User: The target is the replication restart DNA helicase PriA from Flavobacterium, possibly a single domain: MERFEDKNIRLGKFNDFIDVVCPNCNQKAAVKIKNELESCPNCGKHNCESKRVFECKHCYYSFSKKKTIFEPYAKVYCSNCSEKYEVKGVQTTKQVSEIKVKCPHCNHSETVKAKLKEVEFEFKFDIEGVRDPFYNCSLWYQQEFKQNVFWALNNDHINYLERYIEADLRERNSKYNGGQTLVARLPKFVKEAKNRDKLLKIIEKWKQK

The starting design is a 69-residue minibinder: MSLEELAKSVRPSQIEINFPFFDKEEAIEVMTEQISEFYGLSEEERERLKELVREAYERISRELDRENQ

Structure prediction before any mutation:
Amino acid sequence: MERFEDKNIRLGKFNDFIDVVCPNCNQKAAVKIKNELESCPNCGKHNCESKRVFECKHCYYSFSKKKTIFEPYAKVYCSNCSEKYEVKGVQTTKQVSEIKVKCPHCNHSETVKAKLKEVEFEFKFDIEGVRDPFYNCSLWYQQEFKQNVFWALNNDHINYLERYIEADLRERNSKYNGGQTLVARLPKFVKEAKNRDKLLKIIEKWKQK
Amino acid sequence: MSLEELAKSVRPSQIEINFPFFDKEEAIEVMTEQISEFYGLSEEERERLKELVREAYERISRELDRENQ
Repeated sequence: MERFEDKNIRLGKFNDFIDVVCPNCNQKAAVKIKNELESCPNCGKHNCESKRVFECKHCYYSFSKKKTIFEPYAKVYCSNCSEKYEVKGVQTTKQVSEIKVKCPHCNHSETVKAKLKEVEFEFKFDIEGVRDPFYNCSLWYQQEFKQNVFWALNNDHINYLERYIEADLRERNSKYNGGQTLVARLPKFVKEAKNRDKLLKIIEKWKQK
Repeated sequence: MSLEELAKSVRPSQIEINFPFFDKEEAIEVMTEQISEFYGLSEEERERLKELVREAYERISRELDRENQ
């Protein structure tokens, strides 16, 4: 009977690379560490220890931070005919304060003060499922199980979980490194012997993805 | 949906995904921001949600720790 020997593996062992679903093409993509960056693409800080980038090698989607576009608009009374009207200006990245308008009633042209409405370009993400904490992409390796989700970060994490689930349950209760080990943070349904065969079938499926 | 319902609808796996990456306070901030952006919550609502997310994180962490005793 094989015993689980890697009880001391810390939570951060597998965190350099996260397999995710590309929000643009639905193929396998990655959220990975890139410490060479001058500033963190997620938080903007130069000293961020978790500078991570999104990369899709199938469609080369460039996951960018939220981009703000402004839509100028005005509700005015025409200075020539006094009729009230509303117009929208051209969307722009600049915070403009005025727009040139043409009265629809008398064709008088004038420049008026404009208000700005923020318009954001973003993909609409499904909130369901387990999502990576940096780019909010759905995890590549996840499966509904009971009242929760069985998930893994990458292939190395899958291999760790497989070894744990195959091991004799008596060795799963080690306390050698306190609460920071992956064993200490595993959900109950992963630890239960009754779930072993079903979880191993899910892992086998994941290895073929 | 109330803030309490939002916090309760967050499944334990969504809390647990943060464990390899963040300490407690960082994880609470990340999860609160993700929910707040998705539902368009106000700054006041986000701050109240943060307390509820903290309670969920602490509960889940204690349950996991007990299961390993």

Where do they meet?

Expert: All structures and binding outcomes here are computed predictions, not measurements. The binder's second helix lays Ile17 against target Val130 and Trp151, and Phe21 against a patch including target Ile18, Pro133 and Phe134. Its third helix reaches target Phe125 and Asn136, and its fourth meets target Lys188 and Lys191. Each mutant is compared with the reference, the best design so far.

User: What does I17L do?

Expert: Predicted affinity falls sharply. Binder Ile17 rests on target Val130 and Trp151, whereas the mutant cannot be placed reliably. Leucine is similarly hydrophobic, so its different branching may be the difficulty in this sequence.

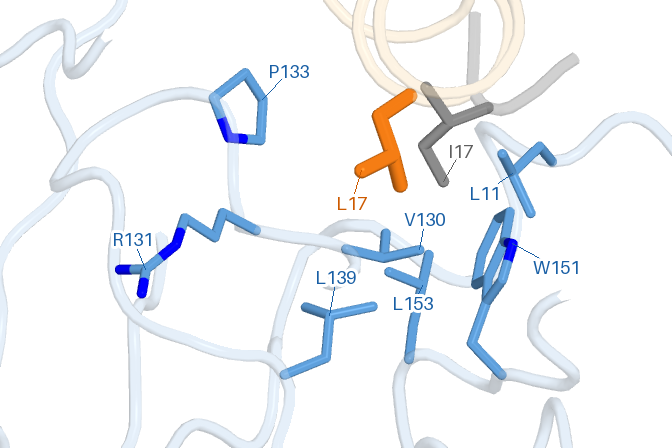
I17L is shown with the old side chain gray, the new one orange, and target residues including Val130 and Trp151 blue. Each close-up shows one of several predicted models, with close polar atoms joined by dashes; the discussion ignores those that don't recur across predictions.

User: And F22L?

Expert: This is expected to be a much weaker binder. Phe22, in the loop after the binder's second helix, covers target Pro133 and Phe134. Aromatic rings suit such partners, and leucine may cover them less well, though its position is uncertain.

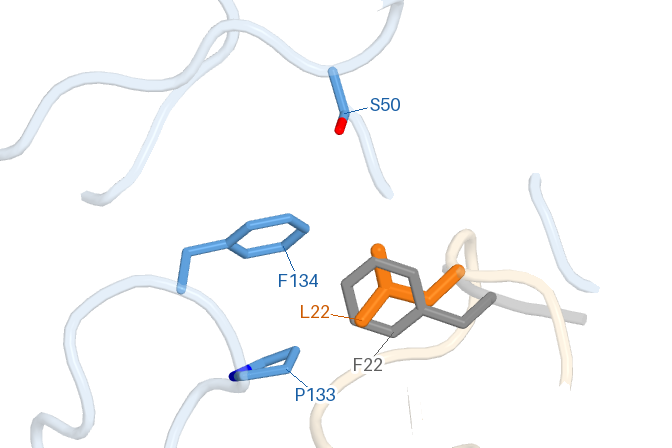
F22L is overlaid on the reference pose near target Pro133 and Phe134.

User: What about R11Q, E16M, N18K and L64A together?

Expert: They underperform badly in silico, with no dependable pose. R11Q removes the charge behind a salt bridge to target Glu144. Binder Glu16 and Asn18 only graze the target and Leu64 has no stable contact, but no substitution can be singled out.

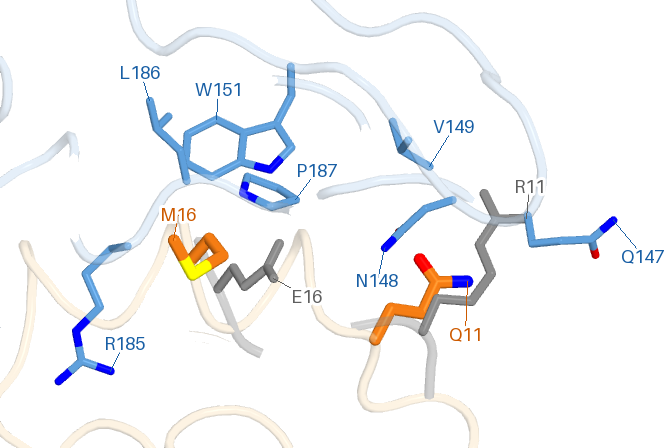
R11Q and E16M are overlaid on the reference pose near target Val149, Trp151 and Pro187.

User: How does E16R fare alone?

Expert: Predicted affinity drops steeply. Binder Glu16 only brushes target Trp151 and Pro187, and the mutant's placement is unresolved, so contacts explain little. The charge reversal might be unfavorable near target Arg185 and Lys188.

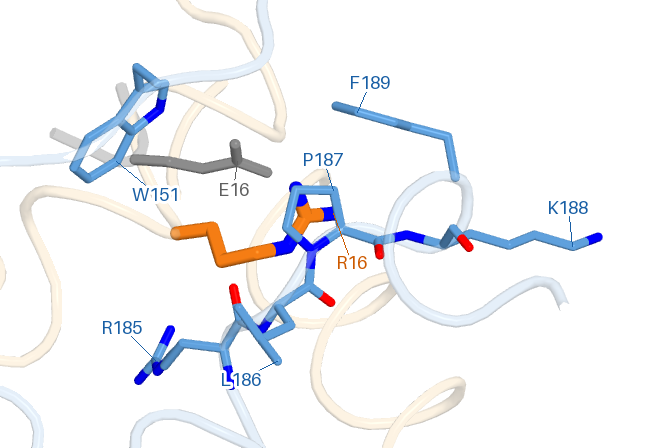
E16R is overlaid on the reference pose near target Trp151, Arg185 and Lys188.

User: What happens with S13N, F19L, Q34D and L64V?

Expert: A far weaker binder is expected. In the reference, binder Ser13 hydrogen-bonds to the backbone of target Val149, while binder Phe19 and Gln34 lean on target Arg185 and Asn136, respectively. Without a trustworthy mutant pose, it is unclear which disturbance matters.

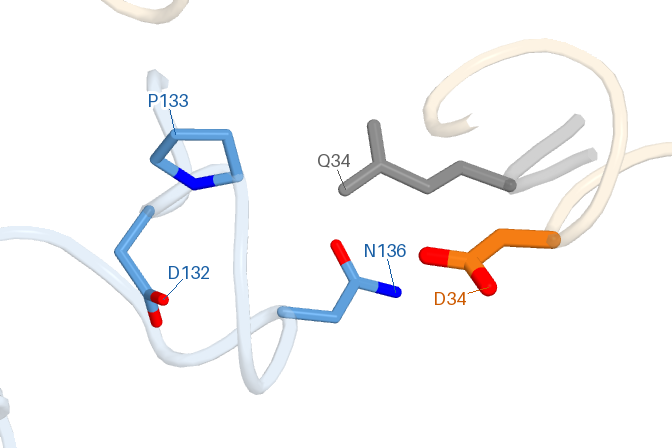
Q34D is overlaid on the reference pose near target Asp132 and Asn136.

User: And I17V, F19Y, L64K and N68H?

Expert: Predicted affinity falls a long way, and no clear pose emerges. I17V shrinks a hydrophobic contact, while N68H replaces an amide that hydrogen-bonds to target Lys191 and the backbone of target Ala184. Either could contribute, as could the other substitutions.

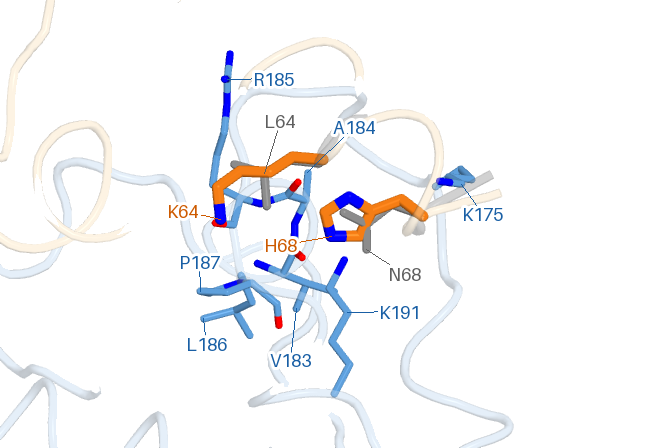
N68H and L64K are overlaid on the reference pose near target Ala184 and Lys191.

User: What of Q14N, I17Q, F21Y and F38N?

Expert: The mutant heavily underperforms in silico and has no reliable placement. Binder Ile17, Phe21 and Phe38 all become more polar, where they meet nonpolar partners such as target Val130, Phe134 and Phe125, respectively. Lost hydrophobic packing is a plausible shared cause.

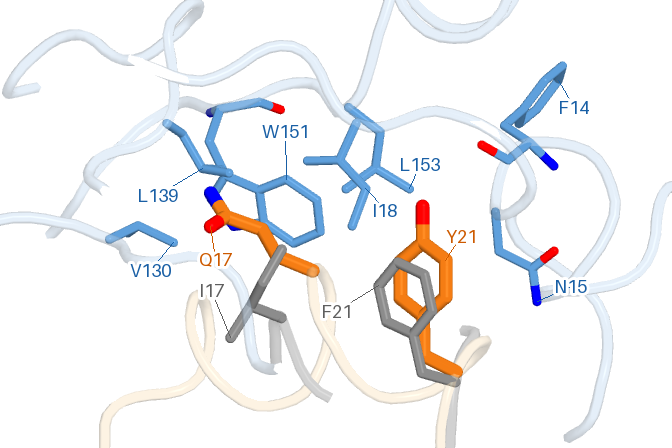
F21Y and I17Q are overlaid on the reference pose near target Ile18, Val130 and Trp151.

User: What does Q34K do?

Expert: It is expected to be a much weaker binder. Gln34, on the binder's third helix, lies against target Asn136. Lysine's contacts are uncertain, but a longer, positive side chain may fit that spot poorly.

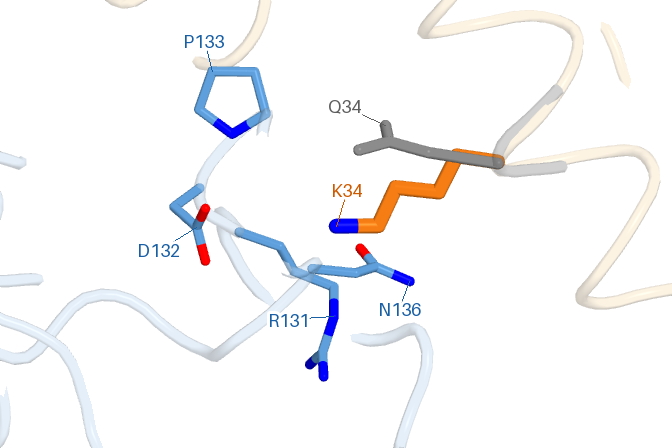
Q34K is overlaid on the reference pose near target Arg131 and Asn136.

User: How about I17R?

Expert: Predicted affinity plunges, leaving no credible pose. Arginine would bring a charge to where isoleucine meets target Val130 and Trp151, and burying it there is probably costly.

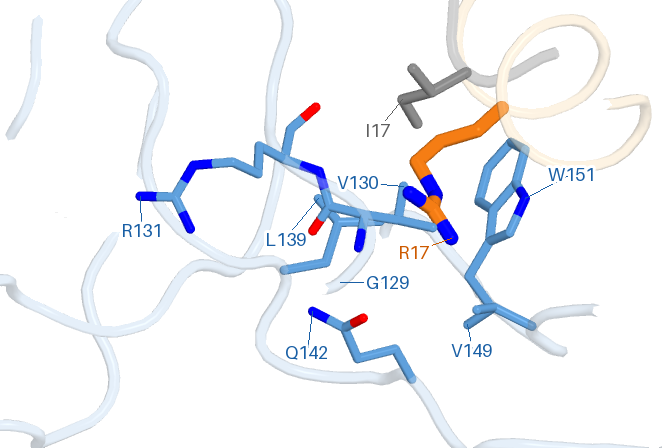
I17R is overlaid on the reference pose near target Val130, Leu139 and Trp151.

User: And F22E?

Expert: It underperforms in silico by a wide margin, so the starting design remains the reference. The mutant cannot be positioned with confidence. As with F22L, losing the ring against target Pro133 and Phe134 may be responsible.

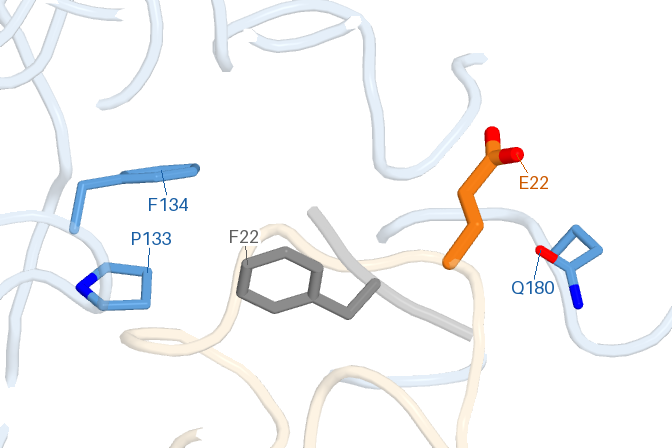
F22E is overlaid on the reference pose near target Pro133 and Phe134.

User: What about N18Y, P20L, Q34N and F38H?

Expert: Predicted affinity rises, and this mutant becomes the reference. Binder Tyr18 rests on target Pro133, which asparagine only skimmed. Binder Leu20 keeps proline's contact with target Leu11 and its backbone hydrogen bond to target Asn15, while also reaching target Trp151 and Leu153.

Binder Asn34 stays against target Asn136 and adds a hydrogen bond to the backbone of target Pro133. Binder His38 keeps target Phe125 but trades target Ile127 for Lys124, and binder Ile17 gains target Leu139. Fuller hydrophobic coverage may explain the gain, though no single substitution can take credit.

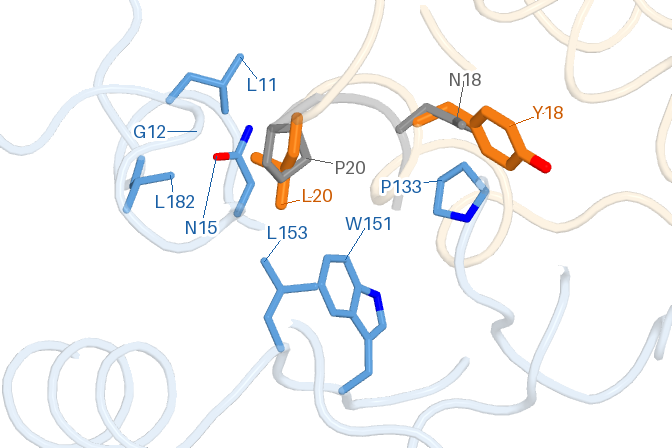
P20L and N18Y appear with target Leu11, Pro133, Trp151 and Leu153.

User: From there, what do Q14N, L20E, F21Y and T32L do?

Expert: The result is expected to be a weaker binder. Binder Asn14 loses glutamine's hydrogen bond to the backbone of target Gly129, and binder Glu20 gives up target Trp151 and Leu153. Binder Tyr21 gains a hydrogen bond to the backbone of target Asn15 but also loses target Leu153. Binder position 32 has no lasting contact either way. Reduced nonpolar packing may outweigh the new bond.

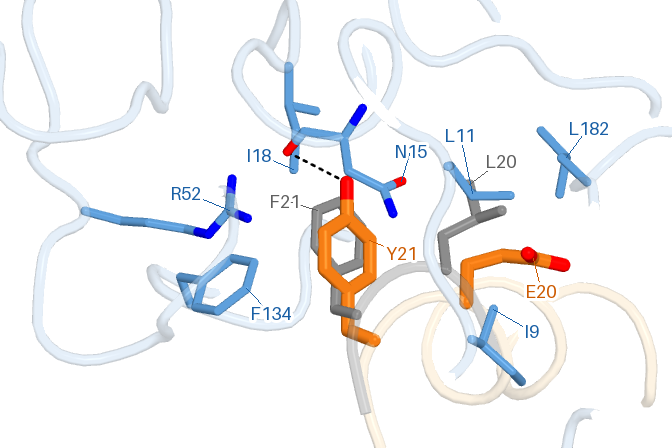
F21Y and L20E appear with target Leu11, Asn15, Ile18 and Phe134.

User: And F21S alone?

Expert: Predicted affinity falls. Serine hydrogen-bonds to target Asn15 and still touches target Phe134, but loses the ring's contacts with target Ile18, Arg52, Pro133 and Leu153. A new backbone hydrogen bond from binder Ser13 to target Trp151 apparently cannot make up for the vacated space.

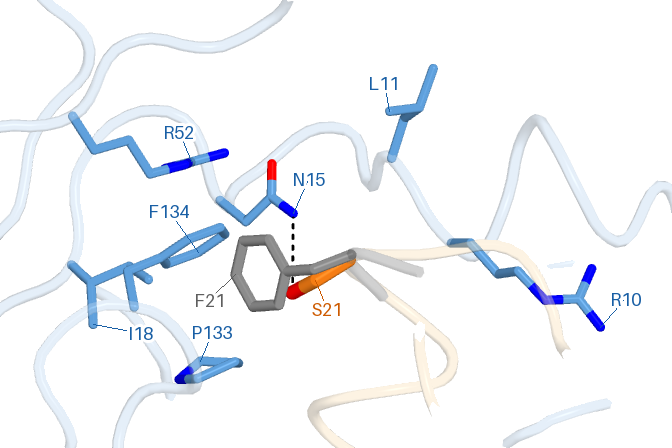
F21S appears with target Asn15, Ile18, Arg52 and Phe134.

User: What does S13A do?

Expert: It outperforms the reference in silico and is carried forward. Alanine gives up serine's hydrogen bonds to target Asn148 and Val149 but stays against that valine. The binder shifts, its Glu16 gaining a hydrogen bond to target Trp151 and its Ile17 losing target Leu153. These contacts do not clearly explain the gain, although alanine's preference for helices may help.

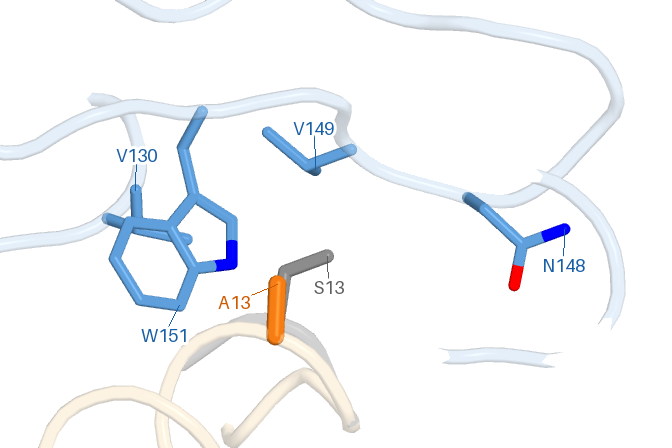
S13A appears with target Asn148, Val149 and Trp151.

User: How about R11A, F22D, Y39H and E67Q?

Expert: Predicted affinity is about unchanged, so the reference stays. Binder Ala11 loses the salt bridge to target Glu144, while binder Asp22 leaves target Pro133 and Phe134 for a salt bridge with target Arg10. Binder Gln67 adds a hydrogen bond to the backbone of target Lys188, and Y39H removes a faint contact with target Lys124.

The pose also moves: binder Leu20 loses target Trp151, binder Phe21 loses target Asn15 and Ile18, and binder Ile17 regains target Leu153. Gains and losses may cancel.

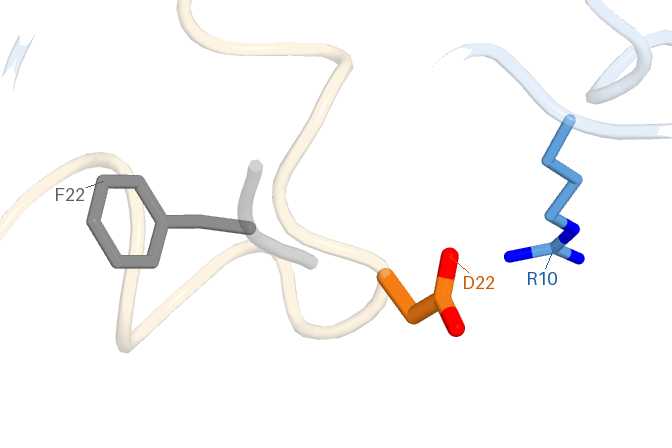
F22D appears with target Arg10, with the old binder overlaid on the new pose.

User: And Y18W?

Expert: This mutant underperforms in silico. Either ring lies on target Pro133, but with tryptophan the binder shifts. Its Asn34 loses the hydrogen bond to that proline's backbone, and its Gln14 swaps target Arg131 for the backbones of target Ile127 and Gly129. The bulkier ring may displace its neighbors.

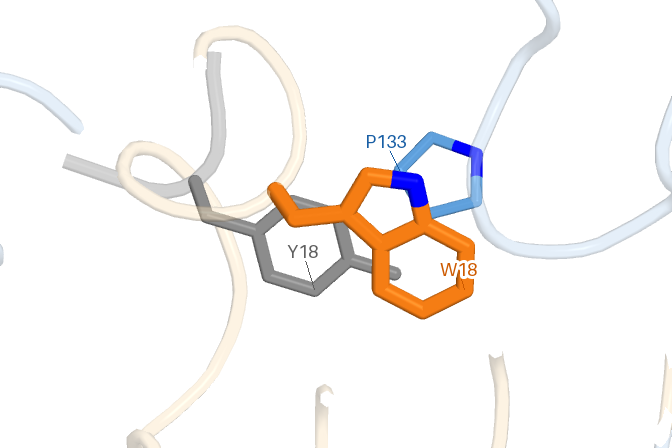
Y18W appears with target Pro133.

User: What does I17L do in the current reference?

Expert: Here it is expected to be a stronger binder, and it becomes the reference. Leucine retains isoleucine's contacts with target Val130, Pro133, Leu139 and Trp151 and adds target Leu153. Binder Val30 now meets target Pro133, and binder His38 lies against target Phe125 and hydrogen-bonds to its backbone, although binder Glu16 loses its bond to target Trp151.

The same substitution sharply lowers predicted affinity in the starting design. The intervening changes probably seat the helix so that leucine's shape fits.

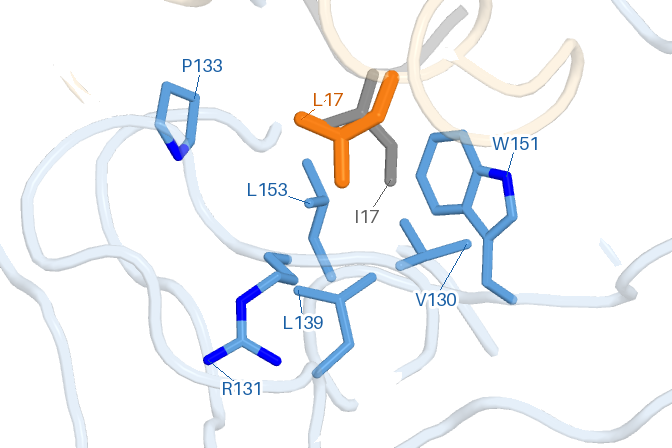
I17L appears with target Val130, Leu139, Trp151 and Leu153.

User: And H38S?

Expert: Predicted affinity holds roughly level, and the reference is kept. Serine still touches target Phe125, but loses target Lys124 and exchanges the backbone hydrogen bond for one to target Asn136. Binder Tyr39 settles onto target Phe125, perhaps compensating for the missing ring, while binder Asn68 loses its bond to target Lys191.

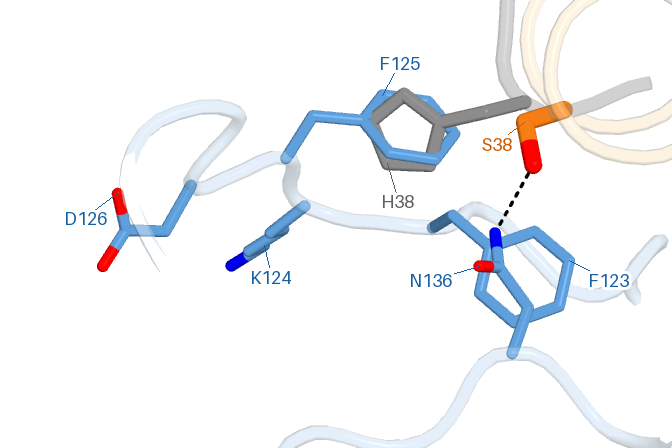
H38S appears with target Lys124, Phe125 and Asn136.

User: Which design is best overall?

Expert: The one carrying S13A, I17L, N18Y, P20L, Q34N and F38H. It is expected to be a far stronger binder than the start, and its interface is predicted with confidence.

Its sequence is: MSLEELAKSVRPAQIELYFLFFDKEEAIEVMTENISEHYGLSEEERERLKELVREAYERISRELDRENQ

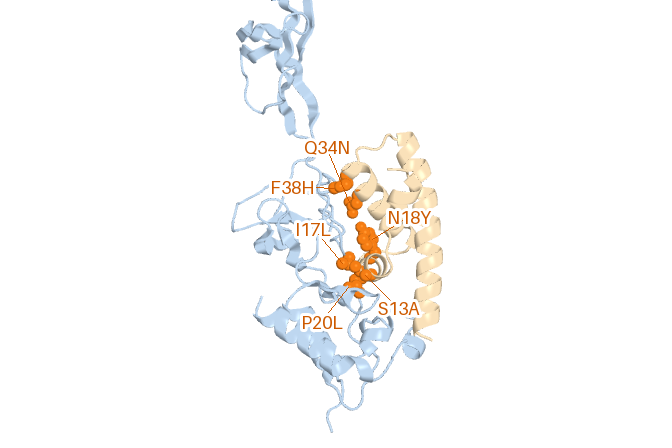
The whole final complex shows the target pale blue, the binder pale orange, and side chains differing from the start as orange spheres.

User: What does this target want from a binder?

Expert: The predictions favor a hydrophobic face on the binder's second helix, covering target Val130, Pro133, Phe134, Trp151 and Leu153. On the binder, that means leucine at 17 once its surroundings suit it, phenylalanine at 21, alanine over serine at 13, and tyrosine over tryptophan at 18. Binder Leu20 and Asn34 also fit, though their support comes from combined substitutions.

Around this core, binder Arg11 and Asp65 form salt bridges with target Glu144 and Arg185, respectively, and binder Gln14 and Asn34 hydrogen-bond to the target's backbone. Binder position 38 accepts histidine or serine. Phenylalanine is the safer choice at binder position 22, although a shifted mutant does about as well without it or Arg11.

The predictions argue against shrinking binder Phe21 to serine or making the hydrophobic face broadly polar and, at least in the starting design, against arginine at 16 or 17 and lysine at 34. They favor judging even a conservative substitution together with its neighbors.